# Nanobody substitutions at the surface of arsenate reductase

A loop proline with arginines close by marked the site on bacterial arsenate reductase against which this nanobody was modelled. All structures and binding changes were computed rather than measured, and reflect how each variant's predicted interface was rated.

Target sequence: MVTVYEKRTCTTCRQLSALLAERGVDAERVEYHVEGLREDELRELLRKAGLRPSQALRMREDGAGELAAAGDEEAIVAAMVARPELLQRPIVVNGDRAVLARPVERVLEIL

Starting nanobody: QVQLQESGGGLVQAGGSLRLSCAASGNPLLFYYMGWYRQAPGKEREFVAAIYDDGITIYADSVKGRFTISRDNAKNTVYLQMNSLKPEDTAVYYCASYQEEYWGQGTQVTVSS

Predicted complex (target, then binder):
Amino acid sequence: MVTVYEKRTCTTCRQLSALLAERGVDAERVEYHVEGLREDELRELLRKAGLRPSQALRMREDGAGELAAAGDEEAIVAAMVARPELLQRPIVVNGDRAVLARPVERVLEIL
Amino acid sequence: QVQLQESGGGLVQAGGSLRLSCAASGNPLLFYYMGWYRQAPGKEREFVAAIYDDGITIYADSVKGRFTISRDNAKNTVYLQMNSLKPEDTAVYYCASYQEEYWGQGTQVTVSS
């Protein structure tokens, strides 16, 4: 069973759900934009995925471009905790491994 | 505004090679995760390959061992080297920014028997 950090209205998240269902993979789903993110949880996600905070920004969100250009990764972490929608999705966790599933086929590396 | 411009498509005989290029312009922070998909007439869009800005790559099973994706971060350009081409590789090939779901206009690749 994997854990998927997602937003259910996101097209990529729905495509990932279809891929996981096709492969018979059970998923626990976390609607992080509603439930929020603790800082320790966010740091662990990024560590497992091998991502700097700037690499995980959702650039379509207001202010994300400015955050990335400032080059302060700690400020980006703080911003994501305050506005969880700044975190790009979906992120899939399987034990000590994680990926940002863009494209969704990347999830196959950690199944 | 993001712009993705593909080039390098064309007609090639089976067994031949082509190299596709994709020049990306706009905010470079939108191009961490780049790649290619393809679509043949009457078929669904098919994932081909992706490359991250640190050089990690993934490939569809149908192209593994024949296609190689690479990037030149200084030129903000992604390449797809296609070797041992088969008629079933015939499609419009689209360059993509997977991070924010931007796509180019496509370049036609036609592989004749």

Residues are numbered sequentially along each chain, not by an antibody convention. Each round began from the baseline, the best design up to that point, and substitutions were carried forward only where stated.

## CDR3 and CDR2 at the target's loops

Round 1 tested Glu100Leu in CDR3. The binder's glutamate had formed a salt bridge with target Arg60, rested against Met59 and hydrogen-bonded to Gln88 and the Met59 backbone, while its own backbone bonded to Arg60. Predicted affinity for the target worsened. The variant could not be placed reliably, probably because leucine supplied neither the charge nor the side-chain hydrogen bonds suited to this polar patch.

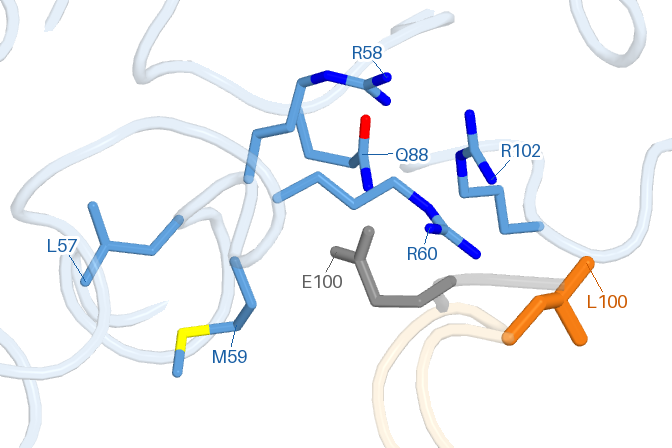
Glu100Leu is shown with target Met59, Arg60 and Gln88, with the old side chain in gray, the new one in orange and target residues in blue. The close-ups each come from a single predicted structure, whose polar contacts are dashed; the description keeps to bonds found in a majority of the models.

Round 2 introduced Ala50Val in CDR2, where the alanine had lain against target Pro103. Relative to the baseline, the modelled interaction was weaker. No dependable binding arrangement emerged. Valine is still nonpolar but is larger and branched, so the result suggested that space beside the proline was limited.

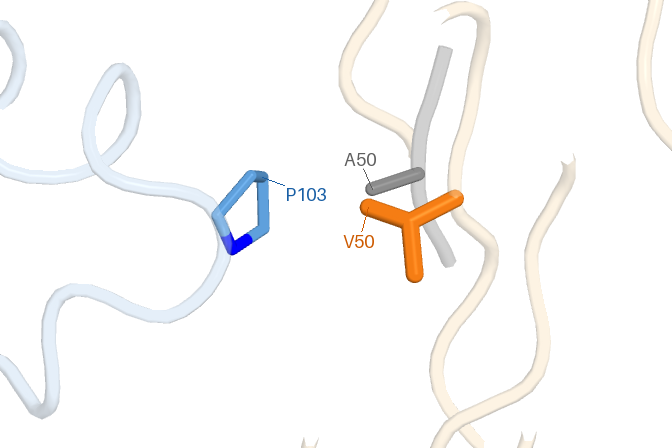
Ala50Val is shown beside target Pro103.

Round 3 examined Gln99Leu in CDR3, at a residue whose backbone had hydrogen-bonded to target Gln88 and Arg102. Computed binding went up, and the variant became the baseline. The leucine packed against target Leu100 and Arg102, and the nanobody shifted. Binder Tyr32 gained a hydrogen bond to the target's Gln55 backbone, binder Tyr33 moved from target Leu100 to Pro103, and binder Asp54 formed a salt bridge with target Arg106. Binder Leu29 and Leu30 lost their packing with target Ala68 and Met59, respectively. The gain may have come from the new nonpolar contact, the repositioning or both.

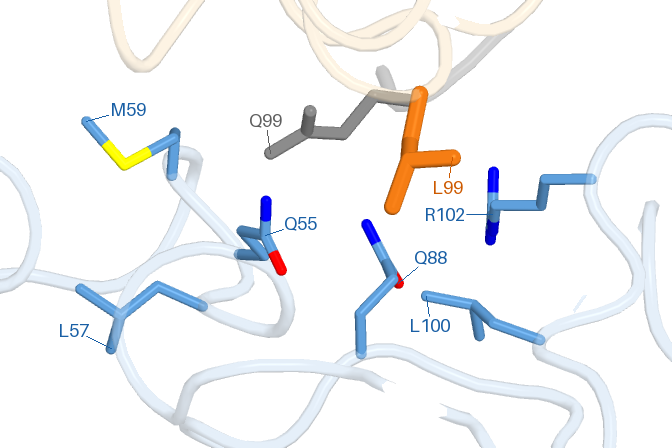
Gln99Leu is shown with target Gln88, Leu100 and Arg102.

Round 4 made the CDR2 substitution Tyr52Trp. The tyrosine had contacted target Pro103 and Arg106 and hydrogen-bonded to the Arg102 backbone. This variant's binding was predicted to be weaker than the baseline's. Tryptophan kept the packing but not the hydrogen bond. Binder Ile58 reached target Glu105, but binder Asp54 lost its salt bridge, and binder Ile56 and Tyr98 stopped packing against target Glu109 and Ser54, respectively. Among these neighbours, the larger ring apparently disturbed more than it added.

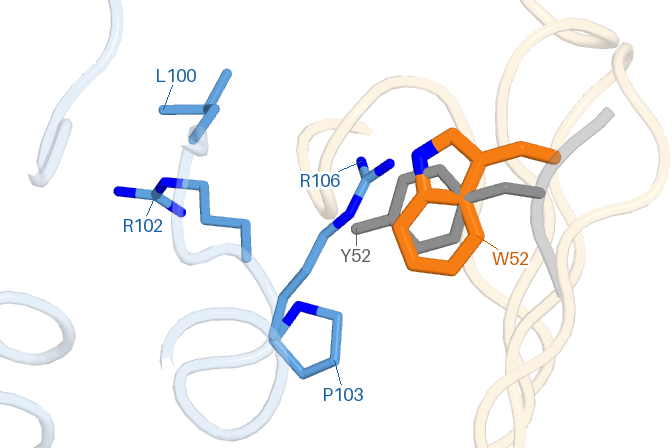
Tyr52Trp is shown with target Arg102, Pro103 and Arg106.

Round 5 combined Tyr52Asn+Ile56Leu+Tyr98Leu+Leu99Tyr. In CDR2, Tyr52 had engaged target Arg102, Pro103 and Arg106, and Ile56 had touched target Glu109. In CDR3, Tyr98 had lain across target Ser54, Gln55, Leu57 and Met59, bonding to the Ser54 and Leu57 backbones, while Leu99 had met target Leu100 and Arg102. Against the baseline, the combination lost heavily on predicted binding. It had no reliable placement on the target. Removing aromatic rings from both loops may have been costly, but no single substitution could be blamed.

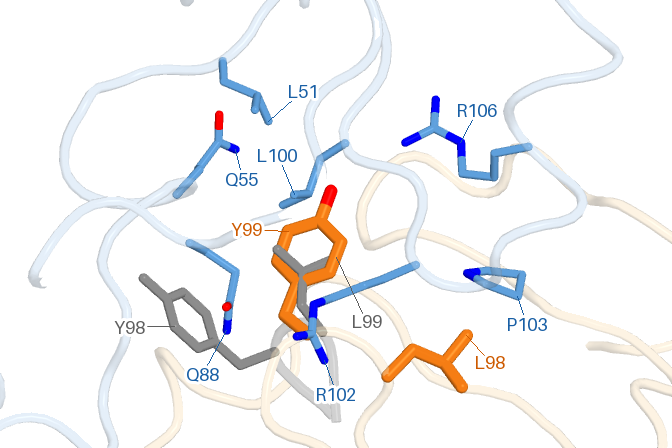
Leu99Tyr and Tyr98Leu are shown with target Gln55, Leu100, Arg102 and Pro103.

Round 6 tested Asp54Trp, replacing the CDR2 residue that had paired with target Arg106. Expected affinity worsened sharply. The complex was too uncertain for contacts to be assigned. The lost charge pairing may have contributed, as may the difficulty of fitting a bulky ring where a small polar residue had been.

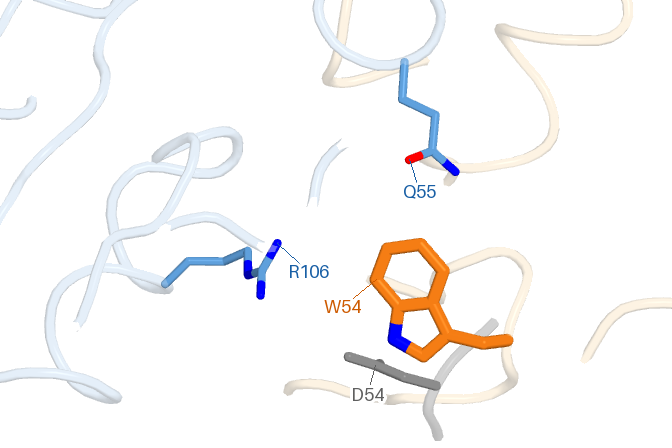
Asp54Trp is shown with target Gln55 and Arg106.

Round 7 introduced Leu99Val, shortening the CDR3 side chain that had rested on target Leu100 and Arg102. The substitution made the modelled interaction far weaker than the baseline's. No trustworthy arrangement was found. Unlike leucine and glutamine, valine branches next to the backbone, so it may have both fallen short of the target and strained the loop.

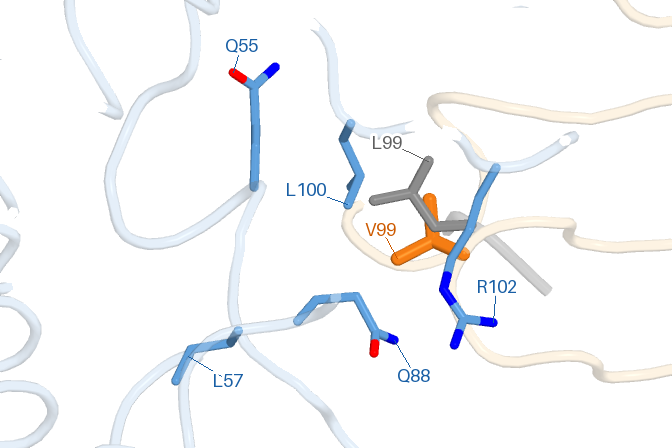
Leu99Val is shown with target Gln88, Leu100 and Arg102.

Round 8 examined Ile56Leu in CDR2, where isoleucine had touched target Glu109. Predicted binding stayed about level. Leucine contacted both Arg106 and Glu109 of the target, while binder Asp54 lost its salt bridge. Either the changes offset each other or that bridge contributed little.

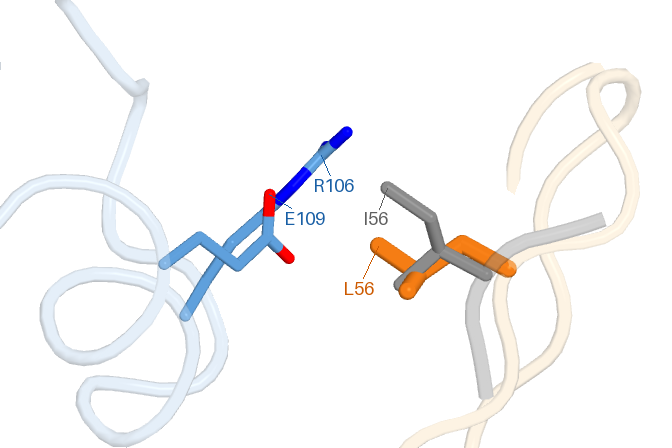
Ile56Leu is shown with target Arg106 and Glu109.

## The binding loops across target Gln55, Pro103 and Arg106

Round 9 combined Tyr32Arg+Tyr33Gln+Asp54Met+Tyr102Lys. Binder Tyr32 had packed against target Gln55 and bonded to its backbone, while binder Tyr33, Asp54 and Tyr102 had met target Pro103, Arg106 and Met59, respectively. This variant's computed binding was far weaker than the baseline's. Its position on the target was unresolved. Adding positive charge opposite an arginine-rich surface was a plausible cause, although it could not be separated from the loss of aromatic packing.

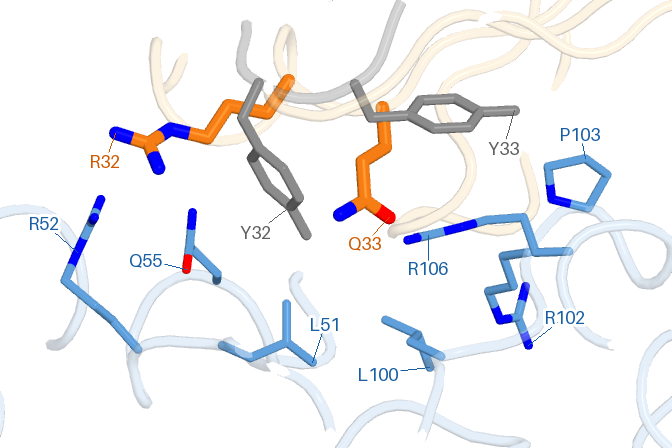
Tyr32Arg and Tyr33Gln are shown with target Gln55, Arg102, Pro103 and Arg106.

Round 10 combined Tyr33Ser+Tyr52Trp+Tyr98Phe+Leu99Gln. Binder Tyr33 and Tyr52 had shared target Pro103, with Tyr52 also engaging target Arg102 and Arg106. Binder Tyr98 had bonded to the target's Ser54 and Leu57 backbones and packed along that stretch, and binder Leu99 had touched target Leu100 and Arg102. The combination won on predicted binding and became the baseline.

The nanobody shifted again. Its Ser33 hydrogen-bonded to the target's Arg102 backbone, Trp52 covered target Pro103 and Arg106, and Phe98 lay against target Arg102 and Pro103. The restored Gln99 bonded to the target's Gln55 backbone and, through its own backbone, to target Gln88 and Arg102. Binder Leu29, Leu30 and Ile58 gained packing with target Ala68, Met59 and Glu109, respectively, while the binder's Tyr32 hydrogen bond, Asp54 salt bridge and Ile56 packing disappeared.

Tyr52Trp had been unfavorable alone, so context evidently mattered. The small serine may have made room for tryptophan while replacing the hydrogen bond to target Arg102, but no variant isolated that effect.

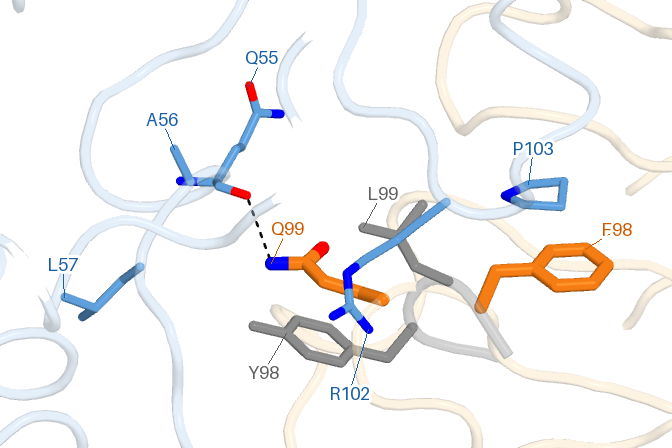
Tyr98Phe and Leu99Gln are shown with target Gln55, Arg102 and Pro103, with the old binder laid onto the new pose.

Round 11 tested Ile56Ser, at a CDR2 residue that by then only grazed target Arg106. Predicted affinity improved, and the substitution was carried forward. Serine made equally little contact, so the contacts did not explain the gain. A small polar residue may have suited this marginal position better than isoleucine or leucine.

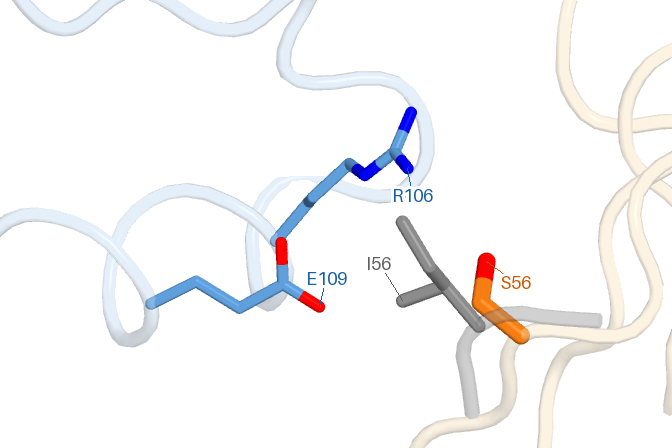
Ile56Ser is shown with target Arg106 and Glu109.

## CDR1 and CDR3 around target Met59 and Arg60

Round 12 introduced Tyr102Asn at the end of CDR3, where the ring had leaned on target Arg60. Relative to the baseline, the modelled interaction was neither clearly stronger nor weaker. Asparagine scarcely reached the arginine, and binder Ser33 lost its hydrogen bond to target Arg102. Neither the ring nor that bond appeared essential.

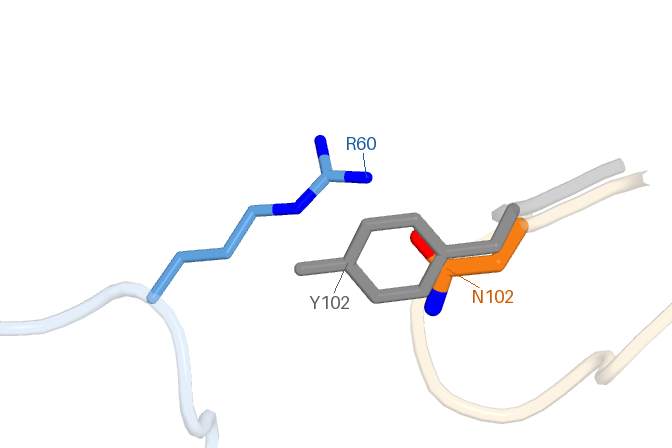
Tyr102Asn is shown beside target Arg60.

Round 13 combined Leu30Arg+Phe98Ile+Gln99Leu+Glu101Asp. Binder Leu30 had contacted target Met59, Phe98 had covered target Arg102 and Pro103, and Gln99 had bonded to target Gln55, Gln88 and Arg102. Binder Glu101 had only brushed target Thr12, Arg60 and Arg102. Computed binding went down steeply, and no credible complex emerged. Gln99Leu had helped in round 3, so either its benefit depended on the earlier surroundings or the accompanying substitutions overwhelmed it.

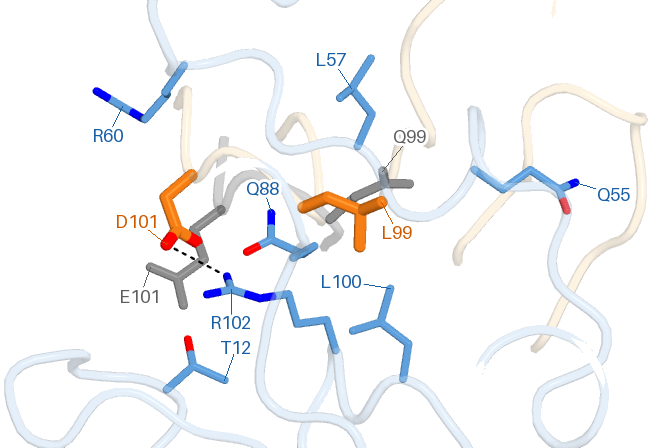
Gln99Leu and Glu101Asp are shown with target Thr12, Gln55, Arg60, Gln88 and Arg102.

Round 14 examined Tyr32Phe in CDR1, where tyrosine had packed against target Leu51 and Gln55. The variant's predicted binding was on par with the baseline's. Phenylalanine kept the same contacts, suggesting that the hydroxyl added little here.

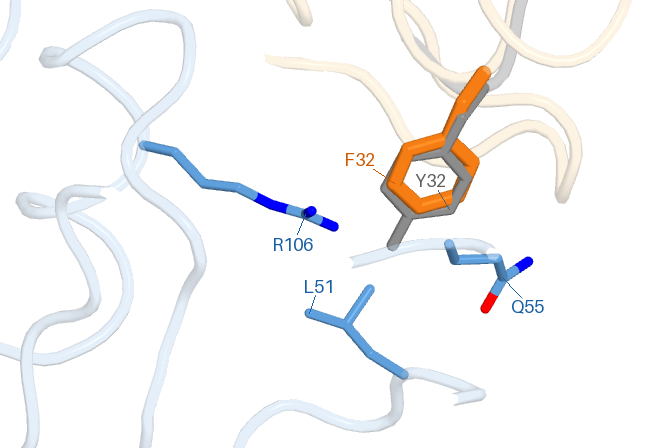
Tyr32Phe is shown with target Leu51 and Gln55.

Round 15 tested Leu30Lys in CDR1, where leucine had rested on target Met59. Against the baseline, the variant lost on expected binding. Lysine hardly met the methionine, and binder Glu100 lost its packing against target Arg60. A charged side chain was probably a poorer partner for the nonpolar methionine.

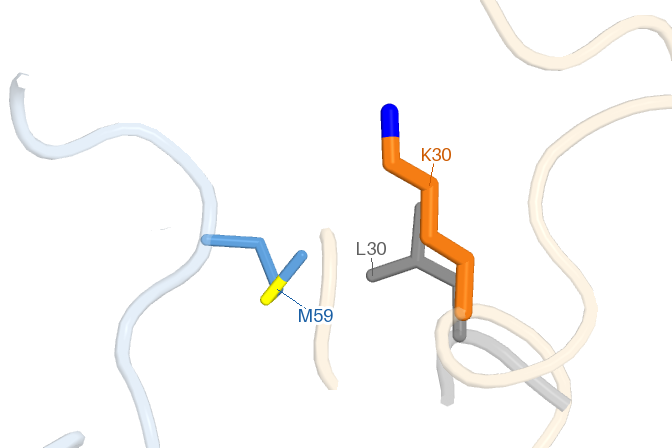
Leu30Lys is shown beside target Met59.

Round 16 introduced Leu29Phe at the adjacent CDR1 position, which had touched target Ser54 and Ala68. Modelled affinity was roughly maintained. The ring contacted target Met59 and Ala68, binder Ile58 gained packing with target Arg106, and binder Ser33 lost its hydrogen bond. The patch seemed to accept a larger nonpolar group without rewarding it.

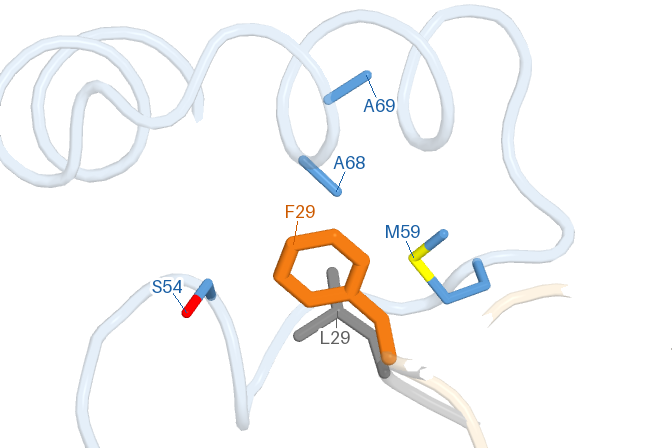
Leu29Phe is shown with target Ser54, Met59 and Ala68.

Round 17 examined Tyr102Pro, again replacing the binder ring beside target Arg60. Relative to the baseline, the predicted interaction was far weaker. Proline made no consistent contact with the target. Because asparagine had been tolerated here, the likelier cause was proline's rigid backbone and missing amide hydrogen, which could have distorted CDR3.

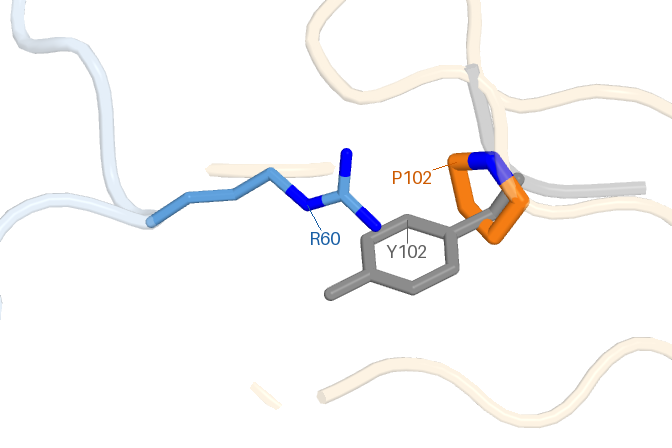
Tyr102Pro is shown beside target Arg60.

## The whole interface

The best design was the round 11 variant, which differed from the start by Tyr33Ser+Tyr52Trp+Ile56Ser+Tyr98Phe. Its predicted binding was far better than that of the starting nanobody, although its interface was modelled with only moderate confidence.

Final nanobody: QVQLQESGGGLVQAGGSLRLSCAASGNPLLFYSMGWYRQAPGKEREFVAAIWDDGSTIYADSVKGRFTISRDNAKNTVYLQMNSLKPEDTAVYYCASFQEEYWGQGTQVTVSS

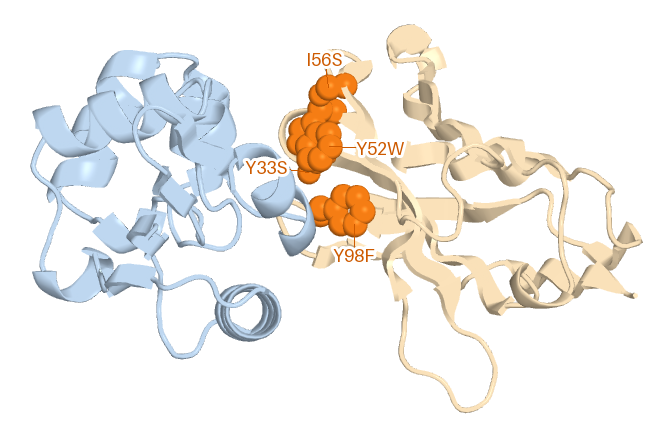
The final complex is shown with the target in pale blue, the binder in pale orange and the side chains that differ from the start as orange spheres.

The predictions favored a binder that surrounded target Pro103 with aromatic rings at positions 52 and 98 and small residues at 33 and 50, with Ser33, Trp52 and Phe98 supported only as a set alongside Gln99. They favored glutamate at binder position 100 facing target Arg60, a nonpolar residue at 30 against target Met59, and serine at 56. Binder position 99 suited leucine or glutamine depending on its neighbours, while 29 and 32 tolerated phenylalanine and 102 tolerated asparagine.

The predictions argued against valine at binder positions 50 and 99, leucine at 100, lysine at 30, tryptophan at 54, proline at 102, and tryptophan at 52 on its own. More tentatively, they disfavored added positive charge opposite this arginine-rich site.